Mutations in a nanobody designed against a TNase-like domain-containing protein

A valine near the C terminus of the target, a TNase-like domain-containing protein, offered the starting nanobody both a hydrophobic side chain to pack against and a backbone available for hydrogen bonding. All structures and binding effects described here were computed, not measured.

Target sequence: MYKYKAKAGKIIDGDTIDVVVDVGFKITVSQRIRLAGINTPETFRRKKNSEEYKRGIAAKNYLKKRLAENKNEITLETAKDPDLYGRYLGTIIVKDSNISLNDELLKKGHATVYKK

Starting nanobody (VHH) sequence: QVQLQESGGGLVQPGGSLRLSCAASGFTLSDYGMSWVRQAPGEGREWVSGITGGLGITDYADSVKGRFTIARDNVKNTLYLLMDSLKSDDTAVYYCAKNKLSIGSTTLGLYDSWGQGTQVTVSS

Predicted complex (target, then binder):
């Protein structure tokens, strides 16, 4: 497990964001991060009046709000290697909270626990 | 060998109370984050409550806050969920889950061991 300072960019959906990671030595890396341990409702190719879409948008908006409240500055914890689908899994922590945003999404009911 | 065994589920009327137990073996309960997670038919697994290793800091999903209490007994190596003011929406299989990380973990959704679950049914 590795810890980095990073800045959040585009919010793809409630469990996926783009980040710019400070890896030291004045070097940054752009990476797409999947929030570890959780699922949020899918919005891609869903009817916009569906309950699934509405819940997915709520999760995305919650994540966007919480990041903005912290100037999009995060501590990123991530594994060395991507998952089976080529995704980098990460835990995202903001300064104003003792728990990760992954955990906030669970606590607020925006996400469910990912099994396997 | 890590094992988690839930008990205490059952049928209860709205407004009623239950206490769930999760007997842990193969590890020291207070060294790890522990959670209650529930799943209703056709739904995803909803995190309900957790307690950190070490200091035992507790937290709750908004849907149960003020009604449920998580506790642990380090002598009996047992986790509890005290459920009050039960509603039909609380009907689910309740699982006890052990976090992958040791003392001080804040990651509630990363579990390496699960119990078999105990059914809670809230109906009139």
């Amino acid at each position: 497990m590795y810890k980095y300072k990073a800045k959040a960019g585009k919010i793809i959906d409630g469990d996926t964001i783009d980040v710019v990671v400070d890896v030291g030595f004045k070097i940054t890396v752009s990476q797409r991060i999947r929030l570890a341990g959780i699922n949020t409702p899918e919005t891609f190719r869903r009817k916009k009046n569906s309950e699934e879409y509405k819940r997915g948008i709520a999760a995305k908006n919650y994540l966007k709000k919480r990041l903005a409240e912290n100037k999009n500055e995060i501590t990123l914890e991530t594994a060395k290697d991507p998952d089976l689908y080529g995704r980098y899994l990460g835990t995202i922590i903001v300064k104003d909270s003792n728990i990760s945003l992954n955990d906030e999404l669970l606590k607020k009911g925006h996400a469910t626990v990912y099994k396997k | 060998q890590v094992q988690l065994q839930e008990s205490g589920g059952g049928l209860v009327q709205p407004g009623g109370s239950l206490r769930l137990s999760c007997a842990a073996s193969g590890f020291t309960l207070s060294d790890y984050g522990m959670s209650w997670v529930r799943q209703a038919p056709g739904e995803g697994r909803e995190w309900v409550s957790g307690i950190t290793g070490g200091l035992g800091i507790t937290d709750y999903a908004d849907s149960v806050k003020g009604r449920f209490t998580i506790a642990r007994d380090n002598v009996k190596n047992t986790l509890y969920l005290l459920m009050d003011s039960l509603k039909s929406d609380d009907t689910a299989v309740y699982y006890c889950a052990k976090n992958k990380l040791s003392i001080g973990s804040t990651t509630l959704g990363l579990y390496d061991s699960w119990g078999q679950g105990t059914q809670v049914t809230v109906s009139s």

Residues were numbered sequentially along each chain, not by an antibody scheme. The valine, target Val113, lay against binder Val37, Tyr111 and Trp114, and its backbone was hydrogen-bonded to that of binder Arg45. On a nearby target helix, Leu106 and Lys107 met binder Trp47, while Lys107 and Lys108 formed salt bridges with binder Asp59 and Asp62, respectively. Each design was made from the best one so far, termed the baseline. All mutations were in the binder, at positions 52 and 59 of CDR2 or within CDR3.

Design 1 carried T52S/L108Y/Y111L. Binder Thr52 had no lasting target contact, Leu108 packed against target Asp103 and made a backbone hydrogen bond to it, and Tyr111 rested on target Val113. Predicted binding was greatly reduced. The nanobody could not be placed reliably, so no new contacts were available to explain the loss.

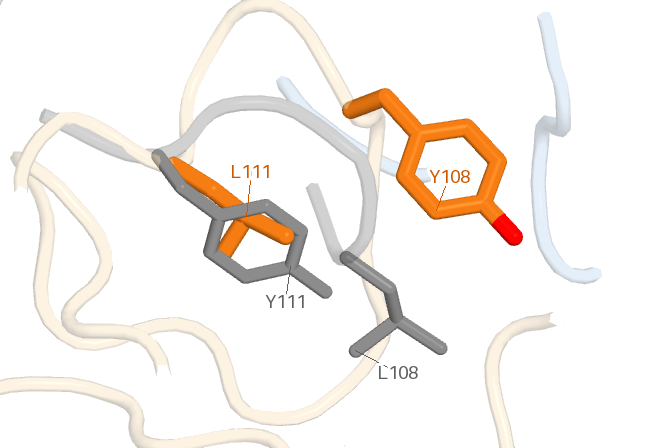
L108Y and Y111L, with the earlier binder overlaid on the new pose, old side chains gray and new ones orange; target residues, blue in other close-ups, are too distant to appear. Throughout, dashed lines are the polar contacts of just the one model drawn; a bond that most other predictions lack is treated as absent in the text.

Design 2 introduced T52S/T107F/L108Y into the starting sequence. Binder Thr107 had only grazed target Thr91 and Asp103, beside the firmer contact of Leu108. This design was predicted to bind more tightly and became the baseline. Binder Tyr108 lay against target Ile99 as well as Asp103, whereas Ser52 and Phe107 had no persistent partner. The broad tyrosine ring may have covered more hydrophobic surface, although this comparison did not separate the three mutations.

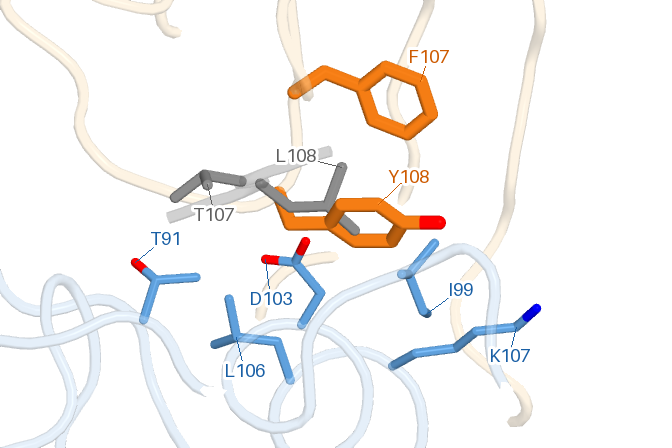
L108Y and T107F with target Thr91, Ile99, Asp103, Leu106 and Lys107.

Design 3 combined D59Y/T106R/G109F. Binder Asp59 had been paired with target Lys107, binder Thr106 had no stable contact, and Gly109 brushed target Leu106. The calculation strongly disfavored the design and gave no dependable pose. Loss of the salt bridge and crowding at the former glycine were both plausible causes.

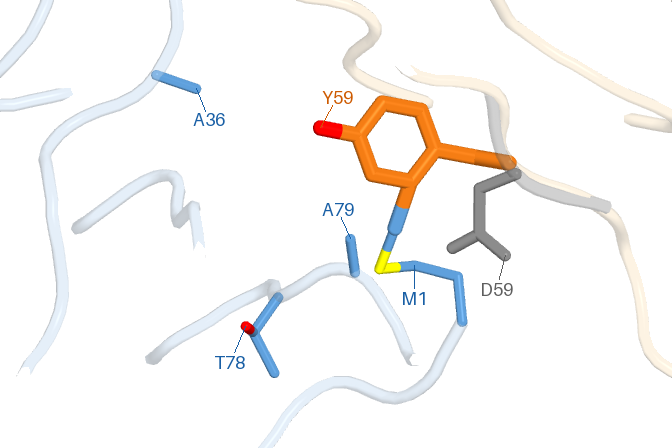
D59Y, with the earlier binder overlaid on the new pose, beside target Met1, Ala36, Thr78 and Ala79.

In design 4, T106S/Y108L trimmed binder Thr106 and restored leucine where Tyr108 had covered target Ile99 and Asp103. It scored far below the baseline, and its placement was uncertain. Removal of the ring may have contributed, but leucine had been accommodated in the starting complex, and an effect of Ser106 on the loop could not be excluded.

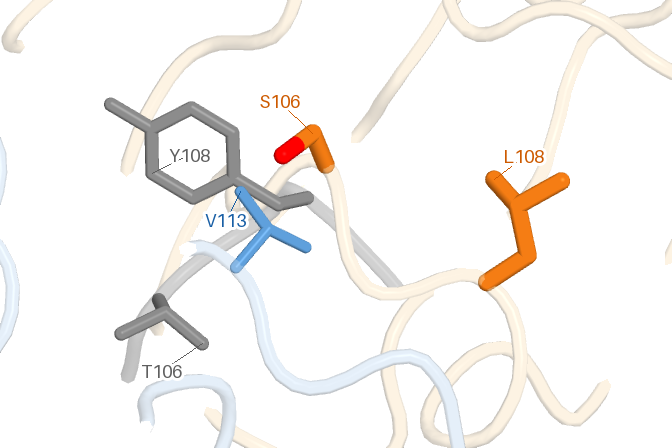
Y108L and T106S, with the earlier binder overlaid on the new pose, beside target Val113.

Design 5 carried T106W/Y108V/L110A. Besides binder Thr106 and Tyr108, it altered Leu110, which at this stage sat against Gly37 in a target loop. By the model, it was much less likely to bind. No reliable complex emerged, possibly because shortening both Tyr108 and Leu110 removed packing that a tryptophan elsewhere in CDR3 could not replace.

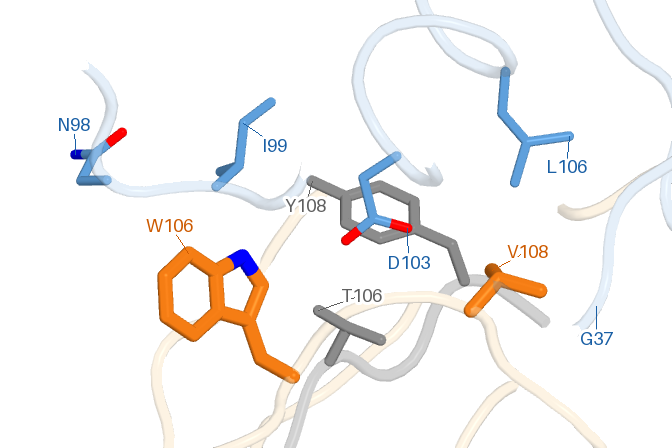
Y108V and T106W, with the earlier binder overlaid on the new pose, beside target Gly37, Ile99, Asp103 and Leu106.

Design 6, D59R/T106K, put positive charges in place of binder Asp59, the partner of target Lys107, and the unengaged Thr106. Predicted binding fell sharply, leaving no well-defined pose. In the baseline orientation, Arg59 would have faced that lysine, probably turning an attraction into a repulsion.

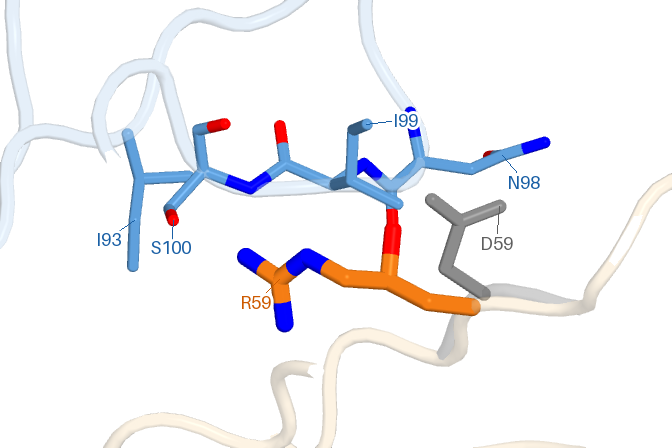
D59R, with the earlier binder overlaid on the new pose, beside target Ile93, Asn98, Ile99 and Ser100.

Design 7 introduced T106P/Y108H/Y111D, replacing binder Thr106 and the tyrosines that met target Ile99, Asp103 and Val113. It was predicted to bind far more weakly and could not be positioned with confidence. Proline restricts the backbone, histidine offers a smaller and more polar ring, and aspartate is costly to bury beside a valine. Any of these could have been responsible.

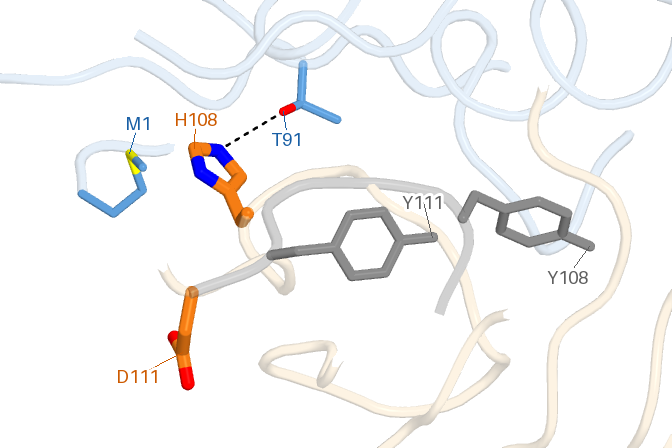
Y108H and Y111D, with the earlier binder overlaid on the new pose, beside target Met1 and Thr91.

Design 8 made the single mutation Y111L, where the binder tyrosine had rested on target Val113. Predicted binding was improved, and the mutation was carried forward. Leu111 only skimmed Val113, but binder Leu110 gained packing against target Ala36, suggesting that the smaller side chain let the loop settle differently. This new baseline differed from design 1 only in having Phe107 instead of threonine. The phenylalanine therefore mattered greatly in this background, although its lack of steady contact in design 2 gave no clue why.

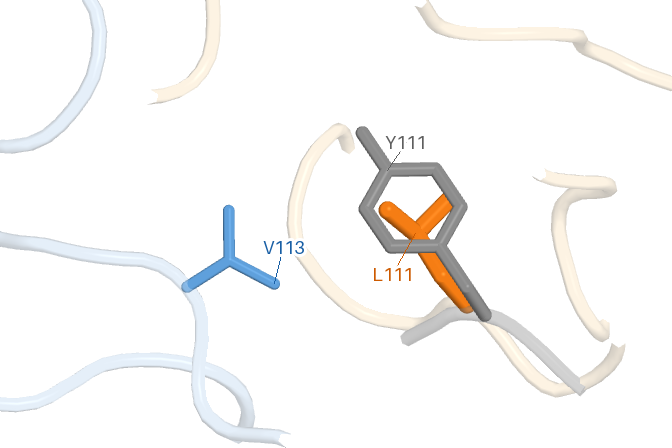
Y111L with target Val113.

Design 9 carried D59E/G109V/L110Y. Binder Asp59 had bridged to target Lys107, Leu110 lay on target Ala36, and Gly109 lightly touched target Gly37, Asp103, Leu106, Val113 and Tyr114. The design scored far below the baseline. Binder Val109 packed against target Gly37 and Asn102, and Tyr110 kept the Ala36 contact while hydrogen-bonding to target Thr91, but Glu59 lost the salt bridge. The new contacts apparently did not offset that loss or the strain of fitting larger side chains.

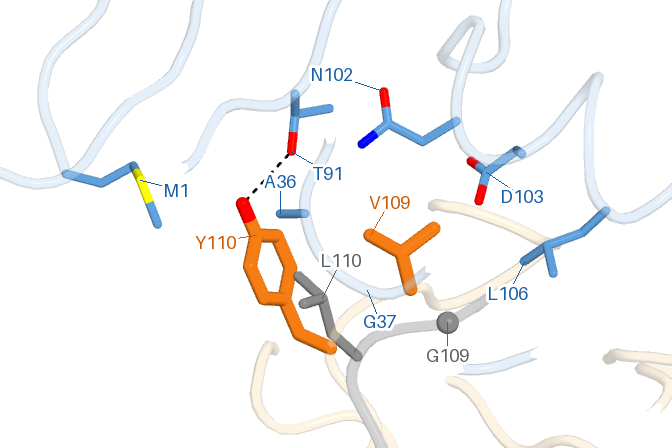
G109V and L110Y with target Ala36, Gly37, Thr91, Asn102 and their neighbors.

Design 10 tested L110T alone, at the binder residue facing target Ala36. It was predicted to bind much more weakly. Thr110 held no lasting contact, presumably because its short, partly polar side chain could not reach the surface that leucine had covered.

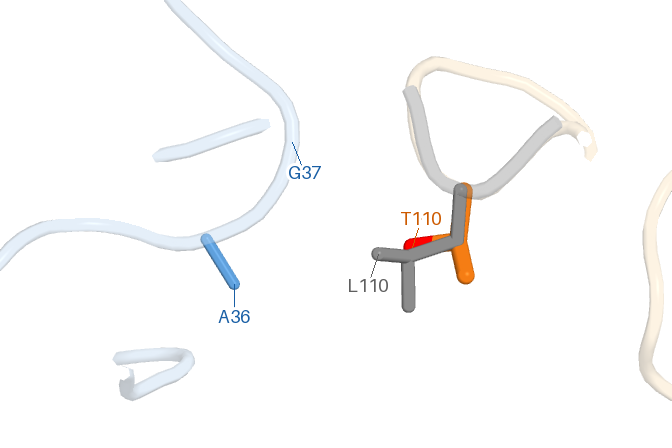
L110T with target Ala36 and Gly37.

Design 11 introduced L101F/S105K at two binder positions that had no regular contact with the target. The calculation favored it, and it became the baseline. Binder Phe101 packed against target Met1, and Lys105 formed a salt bridge with Glu77 on a target strand. Aromatic rings pair well with methionine, as lysine does with glutamate, so a wider interface was a possible explanation, though neither mutation could be credited alone.

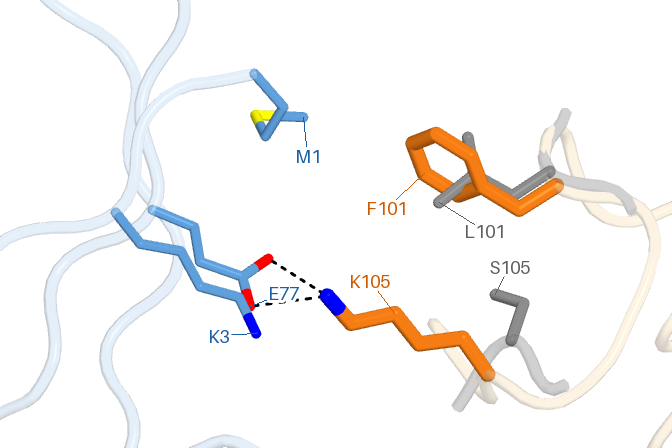
S105K and L101F with target Met1, Lys3 and Glu77.

Design 12 made only Y108N. In the current baseline, binder Tyr108 covered target Ile99 and Asp103 and also made a backbone hydrogen bond to the latter. Predicted binding was greatly reduced, and no trustworthy pose remained. Because asparagine retains the same backbone groups, the loss pointed to the side chain, where a small polar amide was probably a poor substitute for a ring against isoleucine.

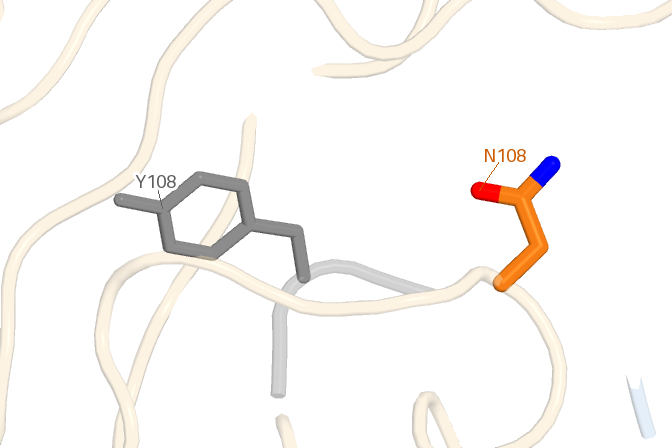
Y108N, with the earlier binder overlaid on the new pose and no target residue near enough to draw.

Design 13 combined F107K/G109M. Binder Phe107 by now rested on target Thr91, and Gly109 remained close to target Gly37, Leu106 and Val113. The model judged this design far less likely to bind and found no convincing orientation. Lysine may have forfeited the aromatic packing, and methionine may have been too large for the space around the glycine.

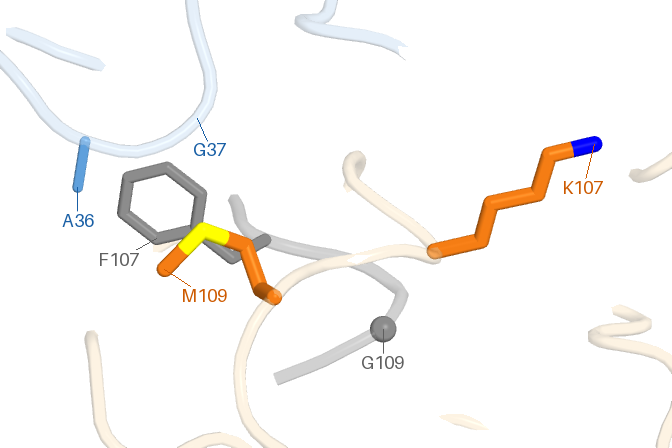
G109M and F107K, with the earlier binder overlaid on the new pose, beside target Ala36 and Gly37.

Design 14, K105S/Y108L, restored starting residues at the binder positions that met target Glu77 and the Ile99 and Asp103 patch. It was strongly disfavored by the calculation, and the complex was poorly defined. The resemblance to designs 4 and 12 implicated the missing tyrosine, although removal of the lysine may have added to the loss.

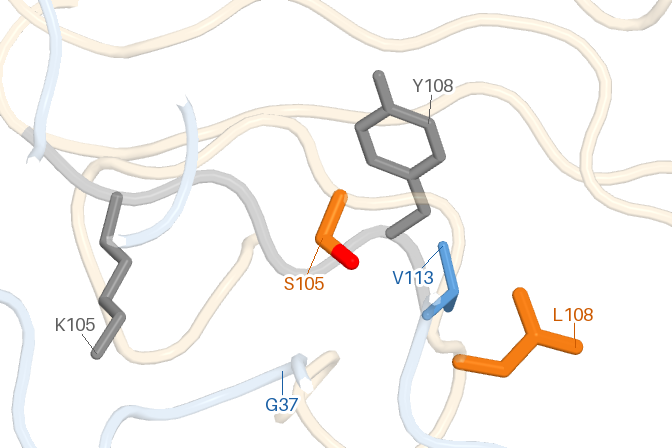
Y108L and K105S, with the earlier binder overlaid on the new pose, beside target Gly37 and Val113.

Design 15 carried D59Y/Y108R/L110Y, altering the binder's salt bridge to target Lys107 and its packing on target Ile99, Asp103 and Ala36. It scored far below the baseline, with no secure placement. Arginine might in principle have paired with Asp103, but any such benefit was evidently too small to offset the combined changes.

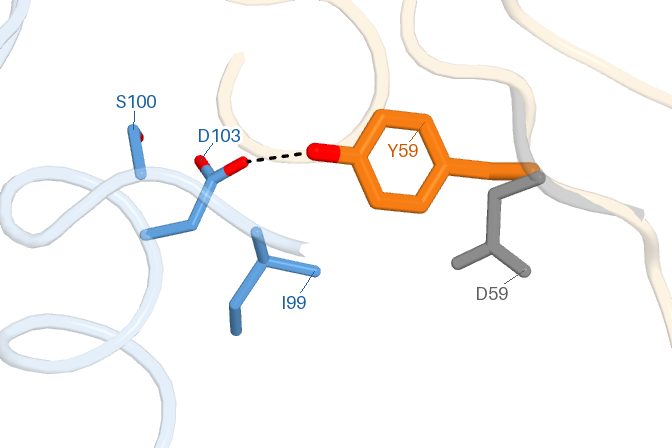
D59Y, with the earlier binder overlaid on the new pose, beside target Ile99, Ser100 and Asp103.

In design 16, D59S/Y108N placed small polar residues where the binder had engaged target Lys107, Ile99 and Asp103. Binding was predicted to be much weaker, and the pose was unresolved. Y108N alone had done the same, so the result revealed little about Ser59.

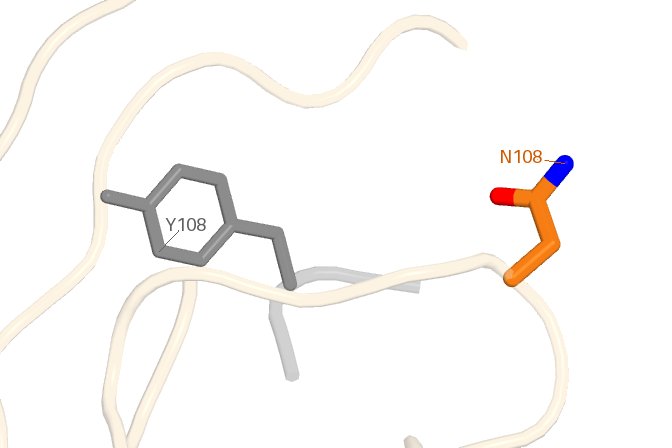
Y108N, with the earlier binder overlaid on the new pose and no target residue within drawing range.

Design 17 made the single mutation F101V, at the binder ring lying on target Met1. Predicted binding was essentially unchanged, and the baseline kept Phe101. Val101 had no persistent contact, and the salt bridge between binder Lys105 and target Glu77 also disappeared. Both interactions thus seemed dispensable, which left the gain in design 11 poorly explained by its contacts.

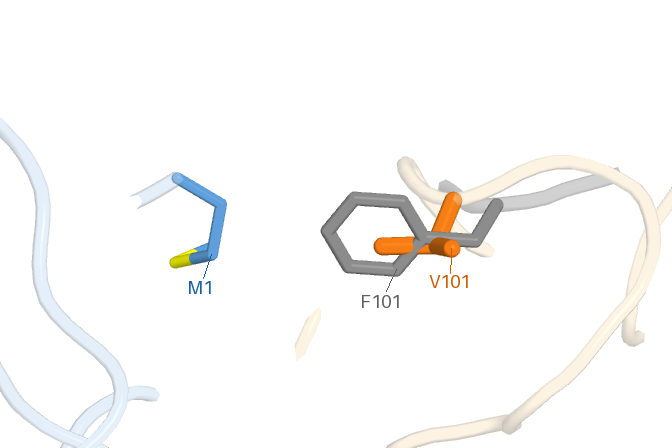
F101V with target Met1.

Design 18 introduced F107L/G109A/L110E, replacing the binder residues on target Thr91 and Ala36 and the closely surrounded Gly109. Predicted binding dropped steeply, and the nanobody had no reliable position. A carboxylate beside Ala36, loss of the aromatic ring and an added methyl group at the glycine were all possible causes.

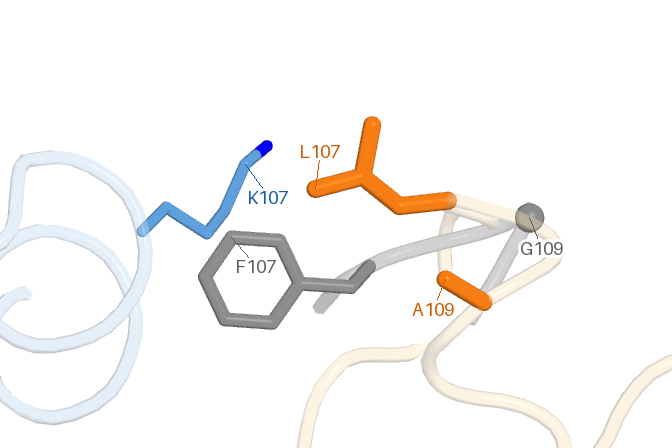
G109A and F107L, with the earlier binder overlaid on the new pose, beside target Lys107.

The best design overall was design 11, which differed from the start by T52S/L101F/S105K/T107F/L108Y/Y111L. It was predicted to bind far more tightly than the starting nanobody, and its interface was modelled with confidence.

Final nanobody sequence: QVQLQESGGGLVQPGGSLRLSCAASGFTLSDYGMSWVRQAPGEGREWVSGISGGLGITDYADSVKGRFTIARDNVKNTLYLLMDSLKSDDTAVYYCAKNKFSIGKTFYGLLDSWGQGTQVTVSS

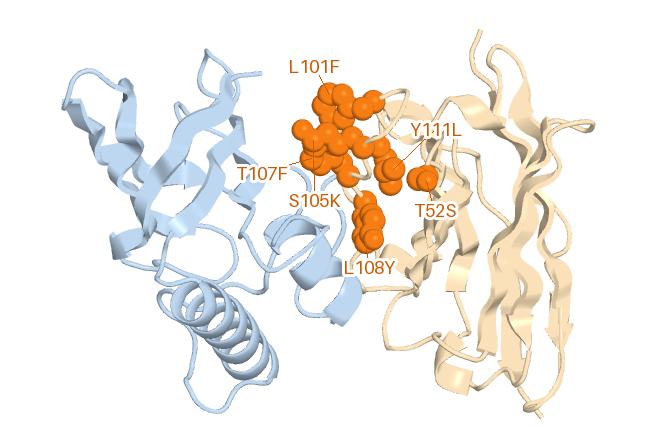
The whole final complex, with the target pale blue, the binder pale orange and side chains that differ from the start as orange spheres.

Taken together, the predictions favored a binder that engaged this target through both its framework and CDR3. Binder Val37, Arg45 and Trp114 held the target loop around Val113 and Lys115, while Trp47 and the acidic Asp59 and Asp62 met the helix bearing Lys107 and Lys108. Of these binder residues, only Asp59 was varied. Every design that replaced it, even with glutamate, was disfavored, though each carried other mutations too.

In CDR3, the calculation favored aromatic Phe107 and Tyr108 against target Thr91, Ile99 and Asp103, a hydrophobic Leu110 long enough to reach target Ala36, and leucine over tyrosine at position 111. Binder Phe101 and Lys105 were favored as a pair, but their contacts appeared optional. The predictions argued against small polar residues at binder positions 108 and 110. Less firmly, because these changes were never tested alone, they also argued against a positive charge at position 59, replacement of Thr106, and added bulk at Gly109.